# Substitutions in a minibinder against methylated-DNA--protein-cysteine methyltransferase

The target was methylated-DNA--protein-cysteine methyltransferase from Pseudomonadota.

Target sequence: MTRQAVIAAPFGKLGILCTEDALLGIEFLPANTRATSPRGVLAREVCRQLQAYLDNAGFHFDLPLRLDGTEHQRKVWQAMCGIPRGQVLSYGELAAQIGSSARAVGQACGNNPIPVIIPCHRVVSKAGLGGFMHRADAGALDIKRWLLAHERR

Starting binder sequence: SEEDDSEEGTKRYRREIKILRRYLKEYGLTGHTMELILALRKAKKKGFDYEELVKEIKRRFKKIGVKFPEESVEKLIEIYKKFVKETQ

In silico complex, binder last:
């Protein structure tokens, strides 16, 4: 799938995967990835809204998303969207909301195709941050920490 | 270039989005704003009549699992009329 834009963020770069009609994905990319201007109207609006969020965590996204996933994955992603900015839920708490398990929720969170906008960073373990996008290394957790700190102010 | 990626195309899309956000707010159609904007811009670009516009909106809303309210159809058509007129 071809990126329609690559923009700078405080934690590196964000790759934007969209069609003219819908946002399909966001990728976390290394800081040395070449930035590219958005191609097309929707990609420009995605970049504008992402920048607005990066500038002010109170920004509310309003973008046409298209999510491919199982029924369970879509339930998890929808439930994550219900977590207010500045708040978190544990994997177990989210699982309880939808009649699932913490392990299954963790897998679905890691498969989130549109991170930042679908707020998988707001789901944490009881013992700490947990993982982020199927990773638990320092680089991934730094992004999660930044997003959480940003949303607190 | 006459495509949206030129400097001229970028200015046009910014103006059109601003116009449509204003009309959508004025008519109280503030949910799913970018879905509505993209459909209205496509409709203008392709020369849709009102029936084609309504079908496109319903198609987009069906894909996201949201029903477009029938009571909003007349508002949508009025917005489209104003948008086409203002951006000729």
């Amino acid at each position: 799938m071809t990126r329609q834009a690559v923009i700078a963020a405080p934690f590196g770069k964000l790759g934007i995967l969209c069609t003219e009609d819908a946002l399909l994905g966001i990728e976390f990319l290394p800081a040395n990835t070449r930035a590219t201007s958005p191609r097309g109207v929707l990609a420009r609006e995605v970049c504008r809204q992402l920048q607005a969020y990066l500038d002010n965590a109170g920004f509310h996204f309003d973008l046409p998303l298209r999510l491919d996933g199982t029924e369970h994955q879509r339930k998890v992603w929808q439930a994550m969207c219900g977590i207010p900015r500045g708040q978190v839920l544990s994997y177990g708490e989210l699982a309880a909301q939808i009649g699932s398990s913490a392990r299954a929720v963790g897998q679905a969170c890691g498969n989130n195709p549109i991170p930042v906008i679908i707020p998988c960073h707001r789901v944490v373990s009881k013992a700490g941050l947990g993982g982020f996008m199927h990773r638990a290394d320092a680089g991934a957790l730094d992004i999660k920490r930044w997003l959480l700190a940003h949303e607190r102010r | 270039s006459e495509e949206d990626d030129s400097e001229e195309g970028t200015k046009r899309y910014r103006r059109e989005i601003k116009i449509l956000r204003r009309y959508l707010k004025e008519y109280g159609l503030t949910g799913h704003t970018m879905e509505l904007i993209l459909a209205l811009r496509k409709a203008k670009k392709k020369g849709f009549d009102y029936e084609e516009l309504v079908k496109e909106i319903k198609r987009r809303f069906k894909k996201i699992g949201v029903k477009f309210p029938e009571e909003s159809v007349e508002k949508l058509i009025e917005i489209y009329k104003k948008f086409v007129k203002e951006t000729q």

All complexes were modeled, and all binding outcomes were predicted from them rather than measured.

## Asp4 to Ile

Changing the binder's Asp4 to Ile was likely a setback, so the starting design remained the reference, the best design so far and the parent of the next mutant. Asp4, in a loop near the N terminus, had rested against target Val41 and made a backbone hydrogen bond to target Arg44. The mutant could not be placed reliably on the target. A branched, nonpolar side chain may have disfavored the loop shape needed for that bond.

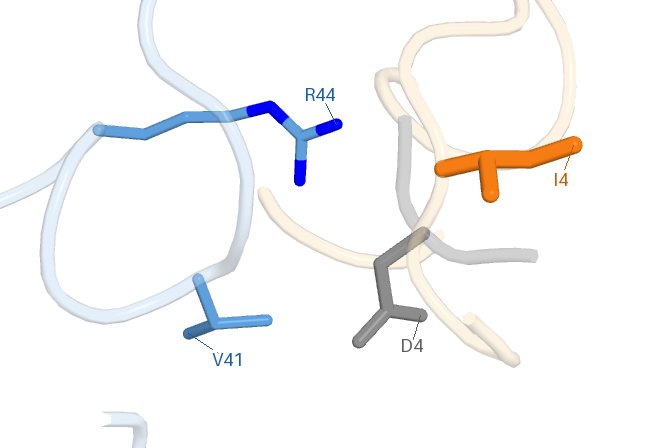
Asp4 to Ile, overlaid on the reference pose, with the old side chain in gray, the new one in orange, and target Val41 and Arg44 in blue. These views use one predicted model apiece and draw its polar contacts as dashes; the discussion ignores those that don't recur across predictions.

## Thr33 to Gln

Relative to the reference, Thr33 to Gln made the predicted interaction weaker, and it was set aside. In binder helix 2, Thr33 had hydrogen bonded to target Asp62 through both its backbone and its side chain. No dependable binding geometry emerged for the mutant. Glutamine can also donate hydrogen bonds, but its amide lies farther from the backbone and probably could not stand in for the threonine hydroxyl.

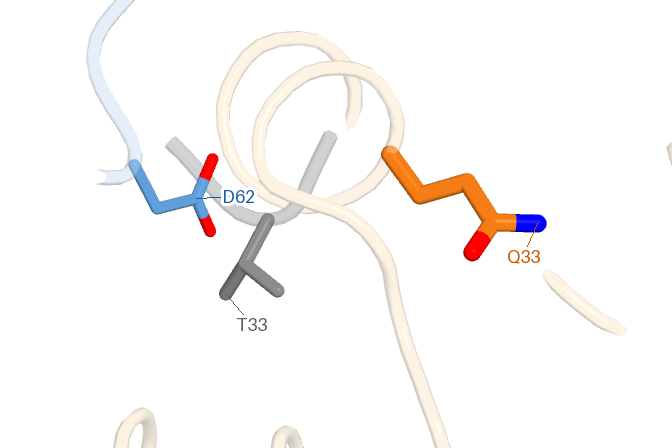
Thr33 to Gln, overlaid on the reference pose, beside target Asp62.

## Asp5 to Tyr

Taken alone, the Asp5 to Tyr mutant was predicted to bind less tightly than the reference and was not kept. Asp5, in the binder's N-terminal loop, had formed salt bridges with target Arg39 and Arg44 and a hydrogen bond to the backbone of target Gly40. The mutant's position on the target was uncertain. A neutral aromatic ring was presumably a poor replacement for a compact carboxylate among these arginines.

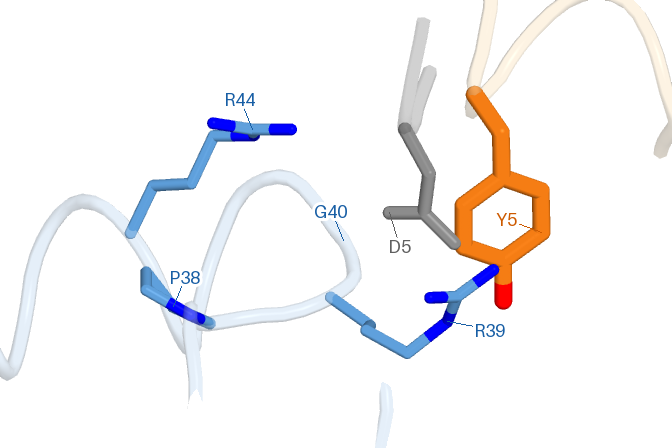
Asp5 to Tyr with target Pro38, Arg39, Gly40 and Arg44.

## Ile64 to Glu

As a result of Ile64 to Glu, predicted affinity was lost, and the reference stood. Ile64, in binder helix 3, had only grazed target Leu65 and Arg66, yet the mutant had no convincing modeled fit. Placing a charge near this partly nonpolar loop may have been costly, although such light contacts did not establish a cause.

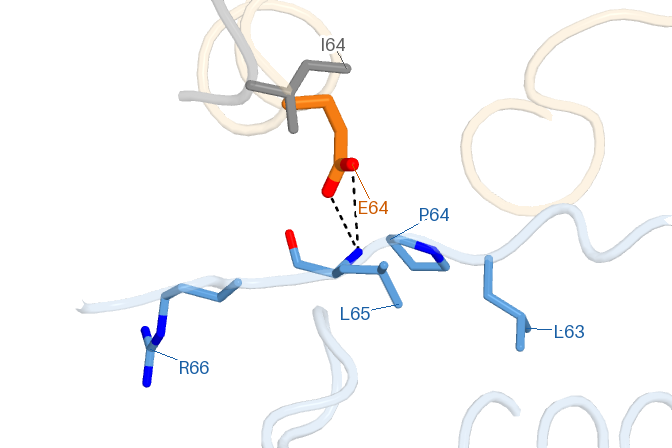
Ile64 to Glu with target Leu63, Pro64, Leu65 and Arg66.

## Arg60 to His

Once Arg60 to His was in the sequence, computed affinity was lower, so arginine stayed. From binder helix 3, Arg60 had made a salt bridge with target Asp21 while lying near the like charge of target Arg66. The mutant complex was too uncertain to interpret. Histidine is shorter and mostly neutral, so it probably sacrificed more attraction than it relieved repulsion.

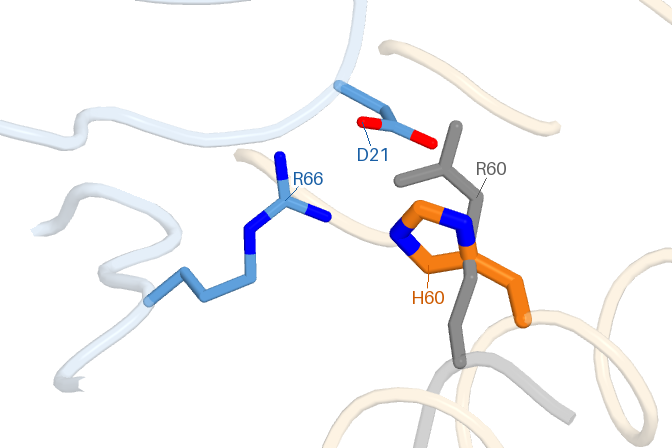
Arg60 to His with target Asp21 and Arg66.

## Ile64 to Tyr

Ile64 to Tyr was likely a step backward and was dropped. The light contact of binder helix 3 with target Leu65 and Arg66 gave way to a complex with no well-defined arrangement. The aromatic ring may have been too bulky for this site, but there were no reliable new contacts to confirm it.

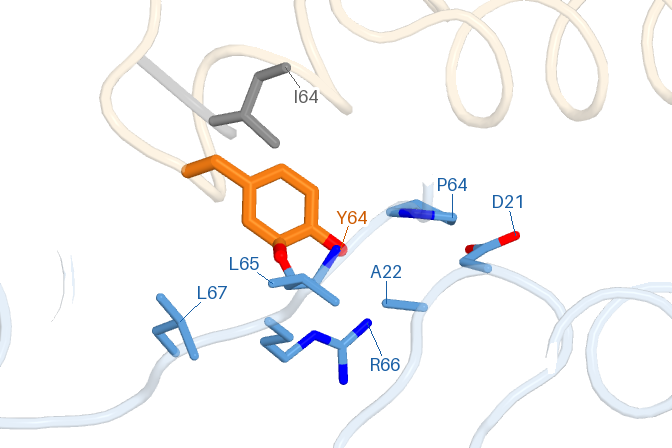
Ile64 to Tyr with target Asp21, Ala22 and the stretch from Pro64 to Leu67.

## Tyr13 to Glu

Relative to the reference, Tyr13 to Glu made the predicted interaction far stronger, and this mutant became the reference. Tyr13, in binder helix 1, had lain against Val41 and Arg44 of a target helix. Glutamate kept the Val41 contact and formed a salt bridge with Arg44, while binder Met34 gained contact with target Pro64. An acid suits a neighboring arginine, but the gain may have come largely from removing the bulky ring and letting the binder seat better.

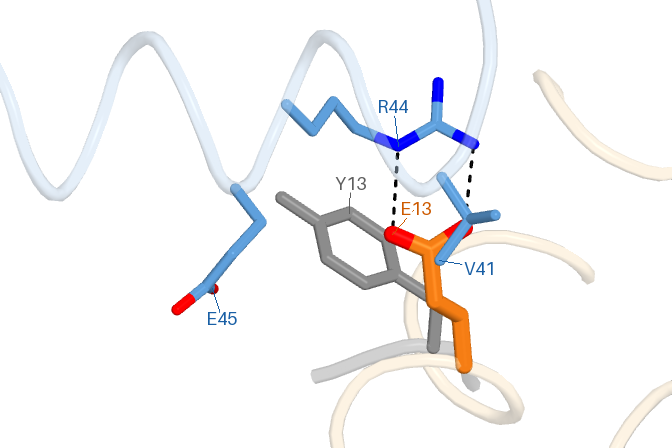
Tyr13 to Glu with target Val41, Arg44 and Glu45.

## Arg41 to Leu

The Arg41 to Leu mutant was predicted to bind more tightly than the reference and took its place. At this position in binder helix 2, arginine and leucine alike only brushed target Val41. Elsewhere, binder Arg21 gained a salt bridge with target Asp62, and binder Leu38 lost contact with target Asp21. A nonpolar side chain was plausibly a better neighbor for valine, although the local contacts explained little.

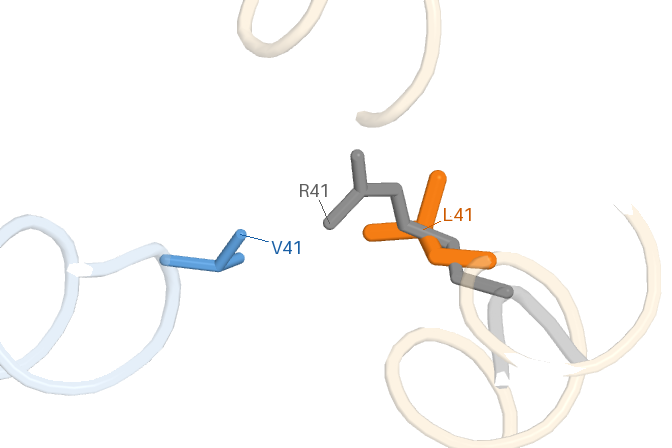
Binder Arg41 to Leu beside target Val41.

## Thr10 to Trp

As a result of Thr10 to Trp, modeled affinity fell, and the substitution was rejected. Thr10, in binder helix 1, had scarcely reached target Arg44. Tryptophan pressed against that arginine, and binder Arg60 gained packing against target Asp21. However, binder Asp5 lost its packing against target Arg39 and its hydrogen bond to the backbone of target Gly40. The large indole apparently made its contact at the expense of the nearby binder loop.

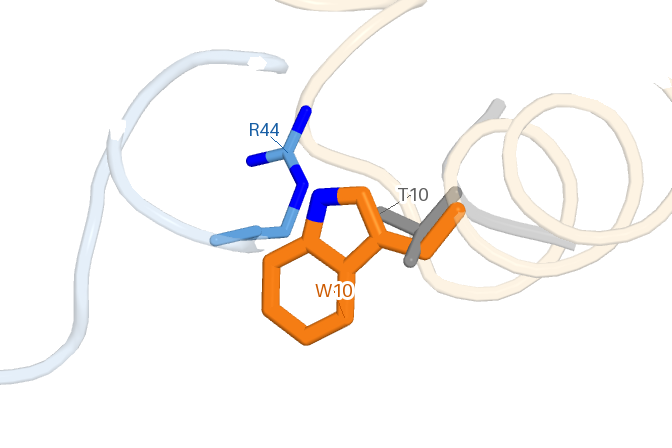
Thr10 to Trp beside target Arg44.

## Thr10 to Ile

Once Thr10 to Ile was in the sequence, predicted affinity was higher, and the substitution joined Glu13 and Leu41 in the reference. Like tryptophan, isoleucine turned a glancing contact with target Arg44 into real packing, but no other contacts were lost. Isoleucine is branched like threonine and only modestly larger, so it probably met the aliphatic part of the arginine without disturbing its surroundings.

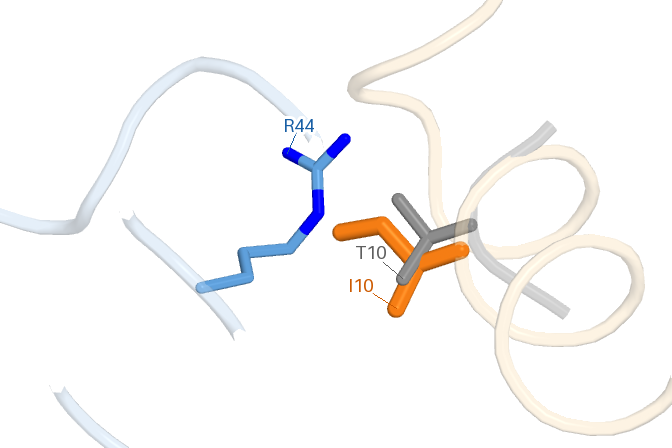
Thr10 to Ile beside target Arg44.

## Glu35 to Thr

Glu35 to Thr was likely an improvement and was carried into the reference. Glu35, in binder helix 2, had leaned on target Pro64 and formed a salt bridge with target Arg66. Threonine gave up the bridge and only skimmed the proline. In exchange, binder Lys63 gained packing and a salt bridge with target Asp21, and binder Ile64 settled against target Pro64. The shorter side chain may have let helix 3 engage more fully, repaying the loss of a favorable charge pair.

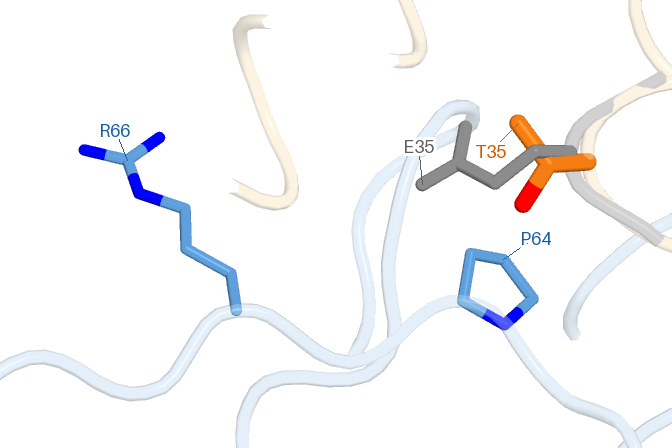
Glu35 to Thr with target Pro64 and Arg66.

## Glu13 to Ile

Relative to the reference, Glu13 to Ile made the predicted interaction neither clearly stronger nor weaker, and glutamate was retained. Isoleucine preserved the contact with target Val41 but lost the salt bridge to target Arg44. The bridge therefore appeared dispensable, at least with binder Ile10 present. This supported the inference that the earlier gain at position 13 owed much to removing tyrosine.

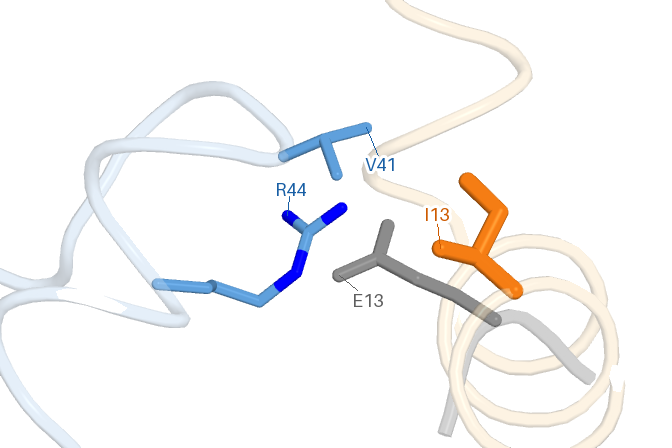
Glu13 to Ile with target Val41 and Arg44.

## Ile64 to Gln

Taken alone, the Ile64 to Gln mutant was expected to bind about as tightly as the reference and was not adopted. Glutamine sat against target Pro64 as isoleucine had, although binder Lys63 lost its packing and salt bridge with target Asp21. A neutral side chain of moderate size seemed acceptable here. Glutamate and tyrosine had been tried in the starting design, however, so the comparison with them was indirect.

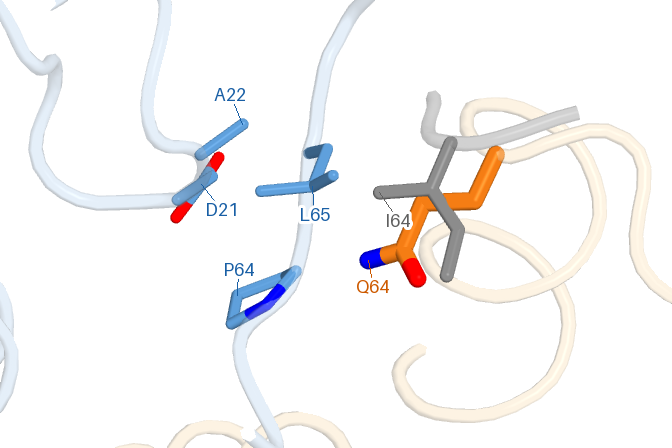
Ile64 to Gln with target Asp21, Ala22, Pro64 and Leu65.

## Leu38 to Tyr

As a result of Leu38 to Tyr, a great deal of predicted affinity was lost, and leucine stayed. Leu38, in binder helix 2, had nestled against the nonpolar target residues Val41 and Leu42. Tyrosine kept these contacts and also reached target Pro64, but binder Met34 lost its hold on target Leu63 and Pro64. The larger ring probably crowded the methionine away from a surface that it had fitted well.

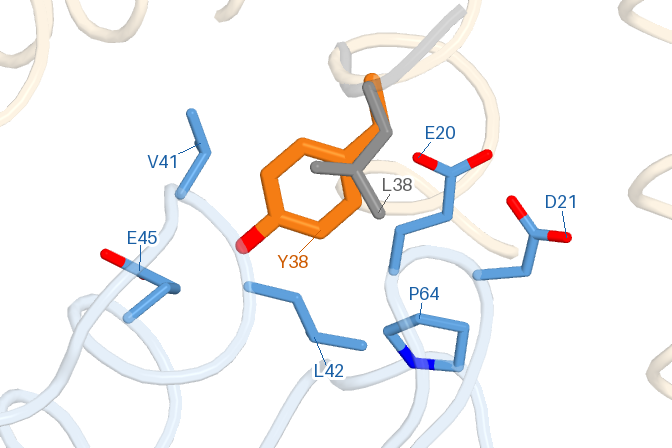
Leu38 to Tyr with target Glu20, Asp21, Val41, Leu42, Glu45 and Pro64.

## His32 to Ser

With His32 to Ser in the sequence, computed affinity was essentially unchanged, and the reference stood. His32, in the binder loop before helix 2, had made only marginal contact with target Asp62, and serine did the same. The imidazole ring seemed to contribute little.

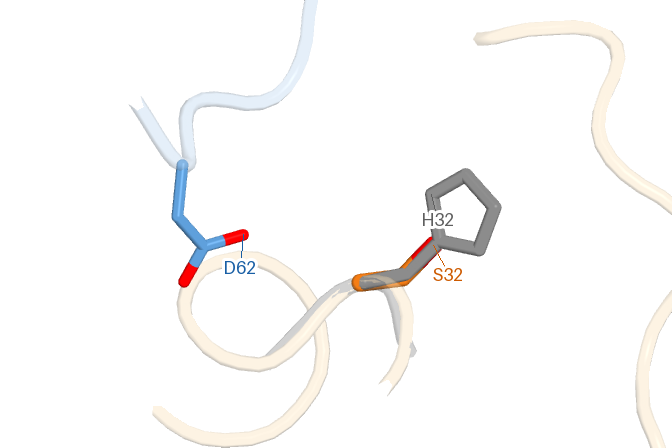
His32 to Ser beside target Asp62.

## Arg59 to Tyr

Arg59 to Tyr was likely a wash and was not kept. Arg59, in binder helix 3, had formed a salt bridge with target Asp21, which tyrosine merely brushed. Binder Arg60 and Lys63 also paired with that aspartate, which may have made the lost bridge redundant.

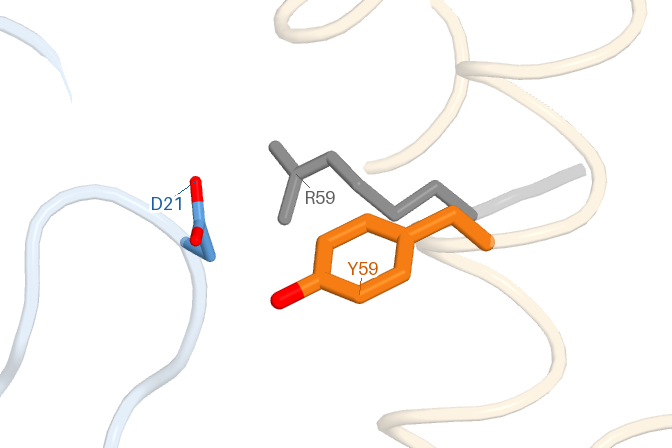
Arg59 to Tyr beside target Asp21.

## Arg21 to Met

Relative to the reference, Arg21 to Met left the modeled interaction about as strong, so arginine remained. From binder helix 1, Arg21 had formed salt bridges with target Glu45 and Asp62 while sitting near the positive charge of target Arg48. Methionine made no consistent contact, but binder Thr33 regained a hydrogen bond to Asp62. That bond and the relief of repulsion may have offset the lost bridges.

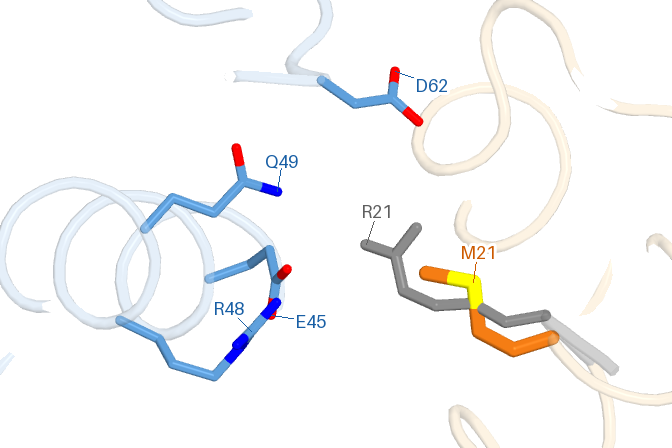
Arg21 to Met with target Glu45, Arg48, Gln49 and Asp62.

## His32 to Gln

The His32 to Gln mutant was predicted to bind about as tightly as the reference and did not replace it. Glutamine kept the faint contact with target Asp62 and added an equally faint one with target Pro64. Together with the serine mutant, this suggested that the position was peripheral to the interface.

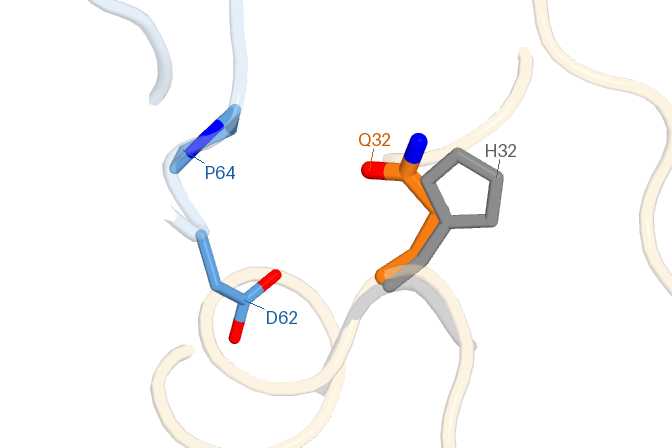
His32 to Gln with target Asp62 and Pro64.

## The design combining Thr10 to Ile, Tyr13 to Glu, Glu35 to Thr and Arg41 to Leu

The best design overall carried these four substitutions. Its interface was modeled with confidence, and it was predicted to bind far better than the starting design.

Final binder sequence: SEEDDSEEGIKRERREIKILRRYLKEYGLTGHTMTLILALLKAKKKGFDYEELVKEIKRRFKKIGVKFPEESVEKLIEIYKKFVKETQ

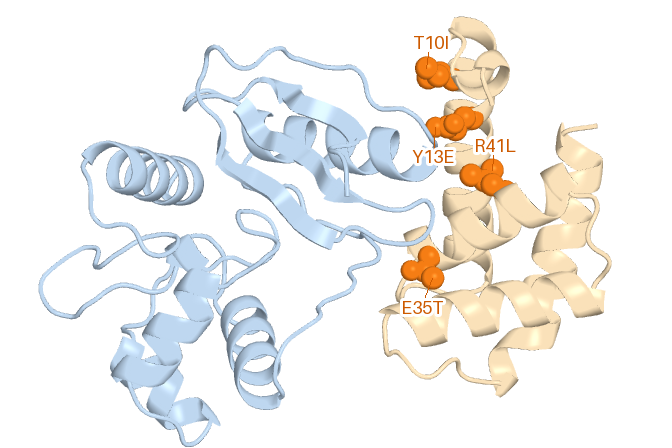
The whole final complex, with the target in pale blue, the binder in pale orange, and the side chains that differ from the start as orange spheres.

## What the predictions favored

The predictions favored medium-sized nonpolar side chains on binder helix 2, with Leu38 against target Val41 and Leu42, and Met34 against target Glu45 and the loop from Asp62 to Pro64. Around them, threonine was preferred at position 33, which hydrogen bonded to target Asp62, and at position 35. Leucine was preferred to arginine at binder position 41.

Near target Arg44, the models favored the binder's Asp4 and Asp5, isoleucine at position 10, and a nonaromatic residue such as glutamate or isoleucine at position 13. Opposite target Asp21, they favored positive charge on helix 3. Replacing binder Arg60 was costly in the starting design, whereas Arg59 could be spared once its neighbors shared the aspartate. Binder position 64 accepted isoleucine or glutamine against target Pro64, and positions 21 and 32 tolerated the substitutions tried.

The predictions argued chiefly against large aromatic rings at binder positions 5, 10, 13, 38 and 64, and also against glutamate at 64. At positions 10 and 38, such rings gained contacts while other residues lost theirs, so a substitution was best judged by its effect on the whole modeled interface.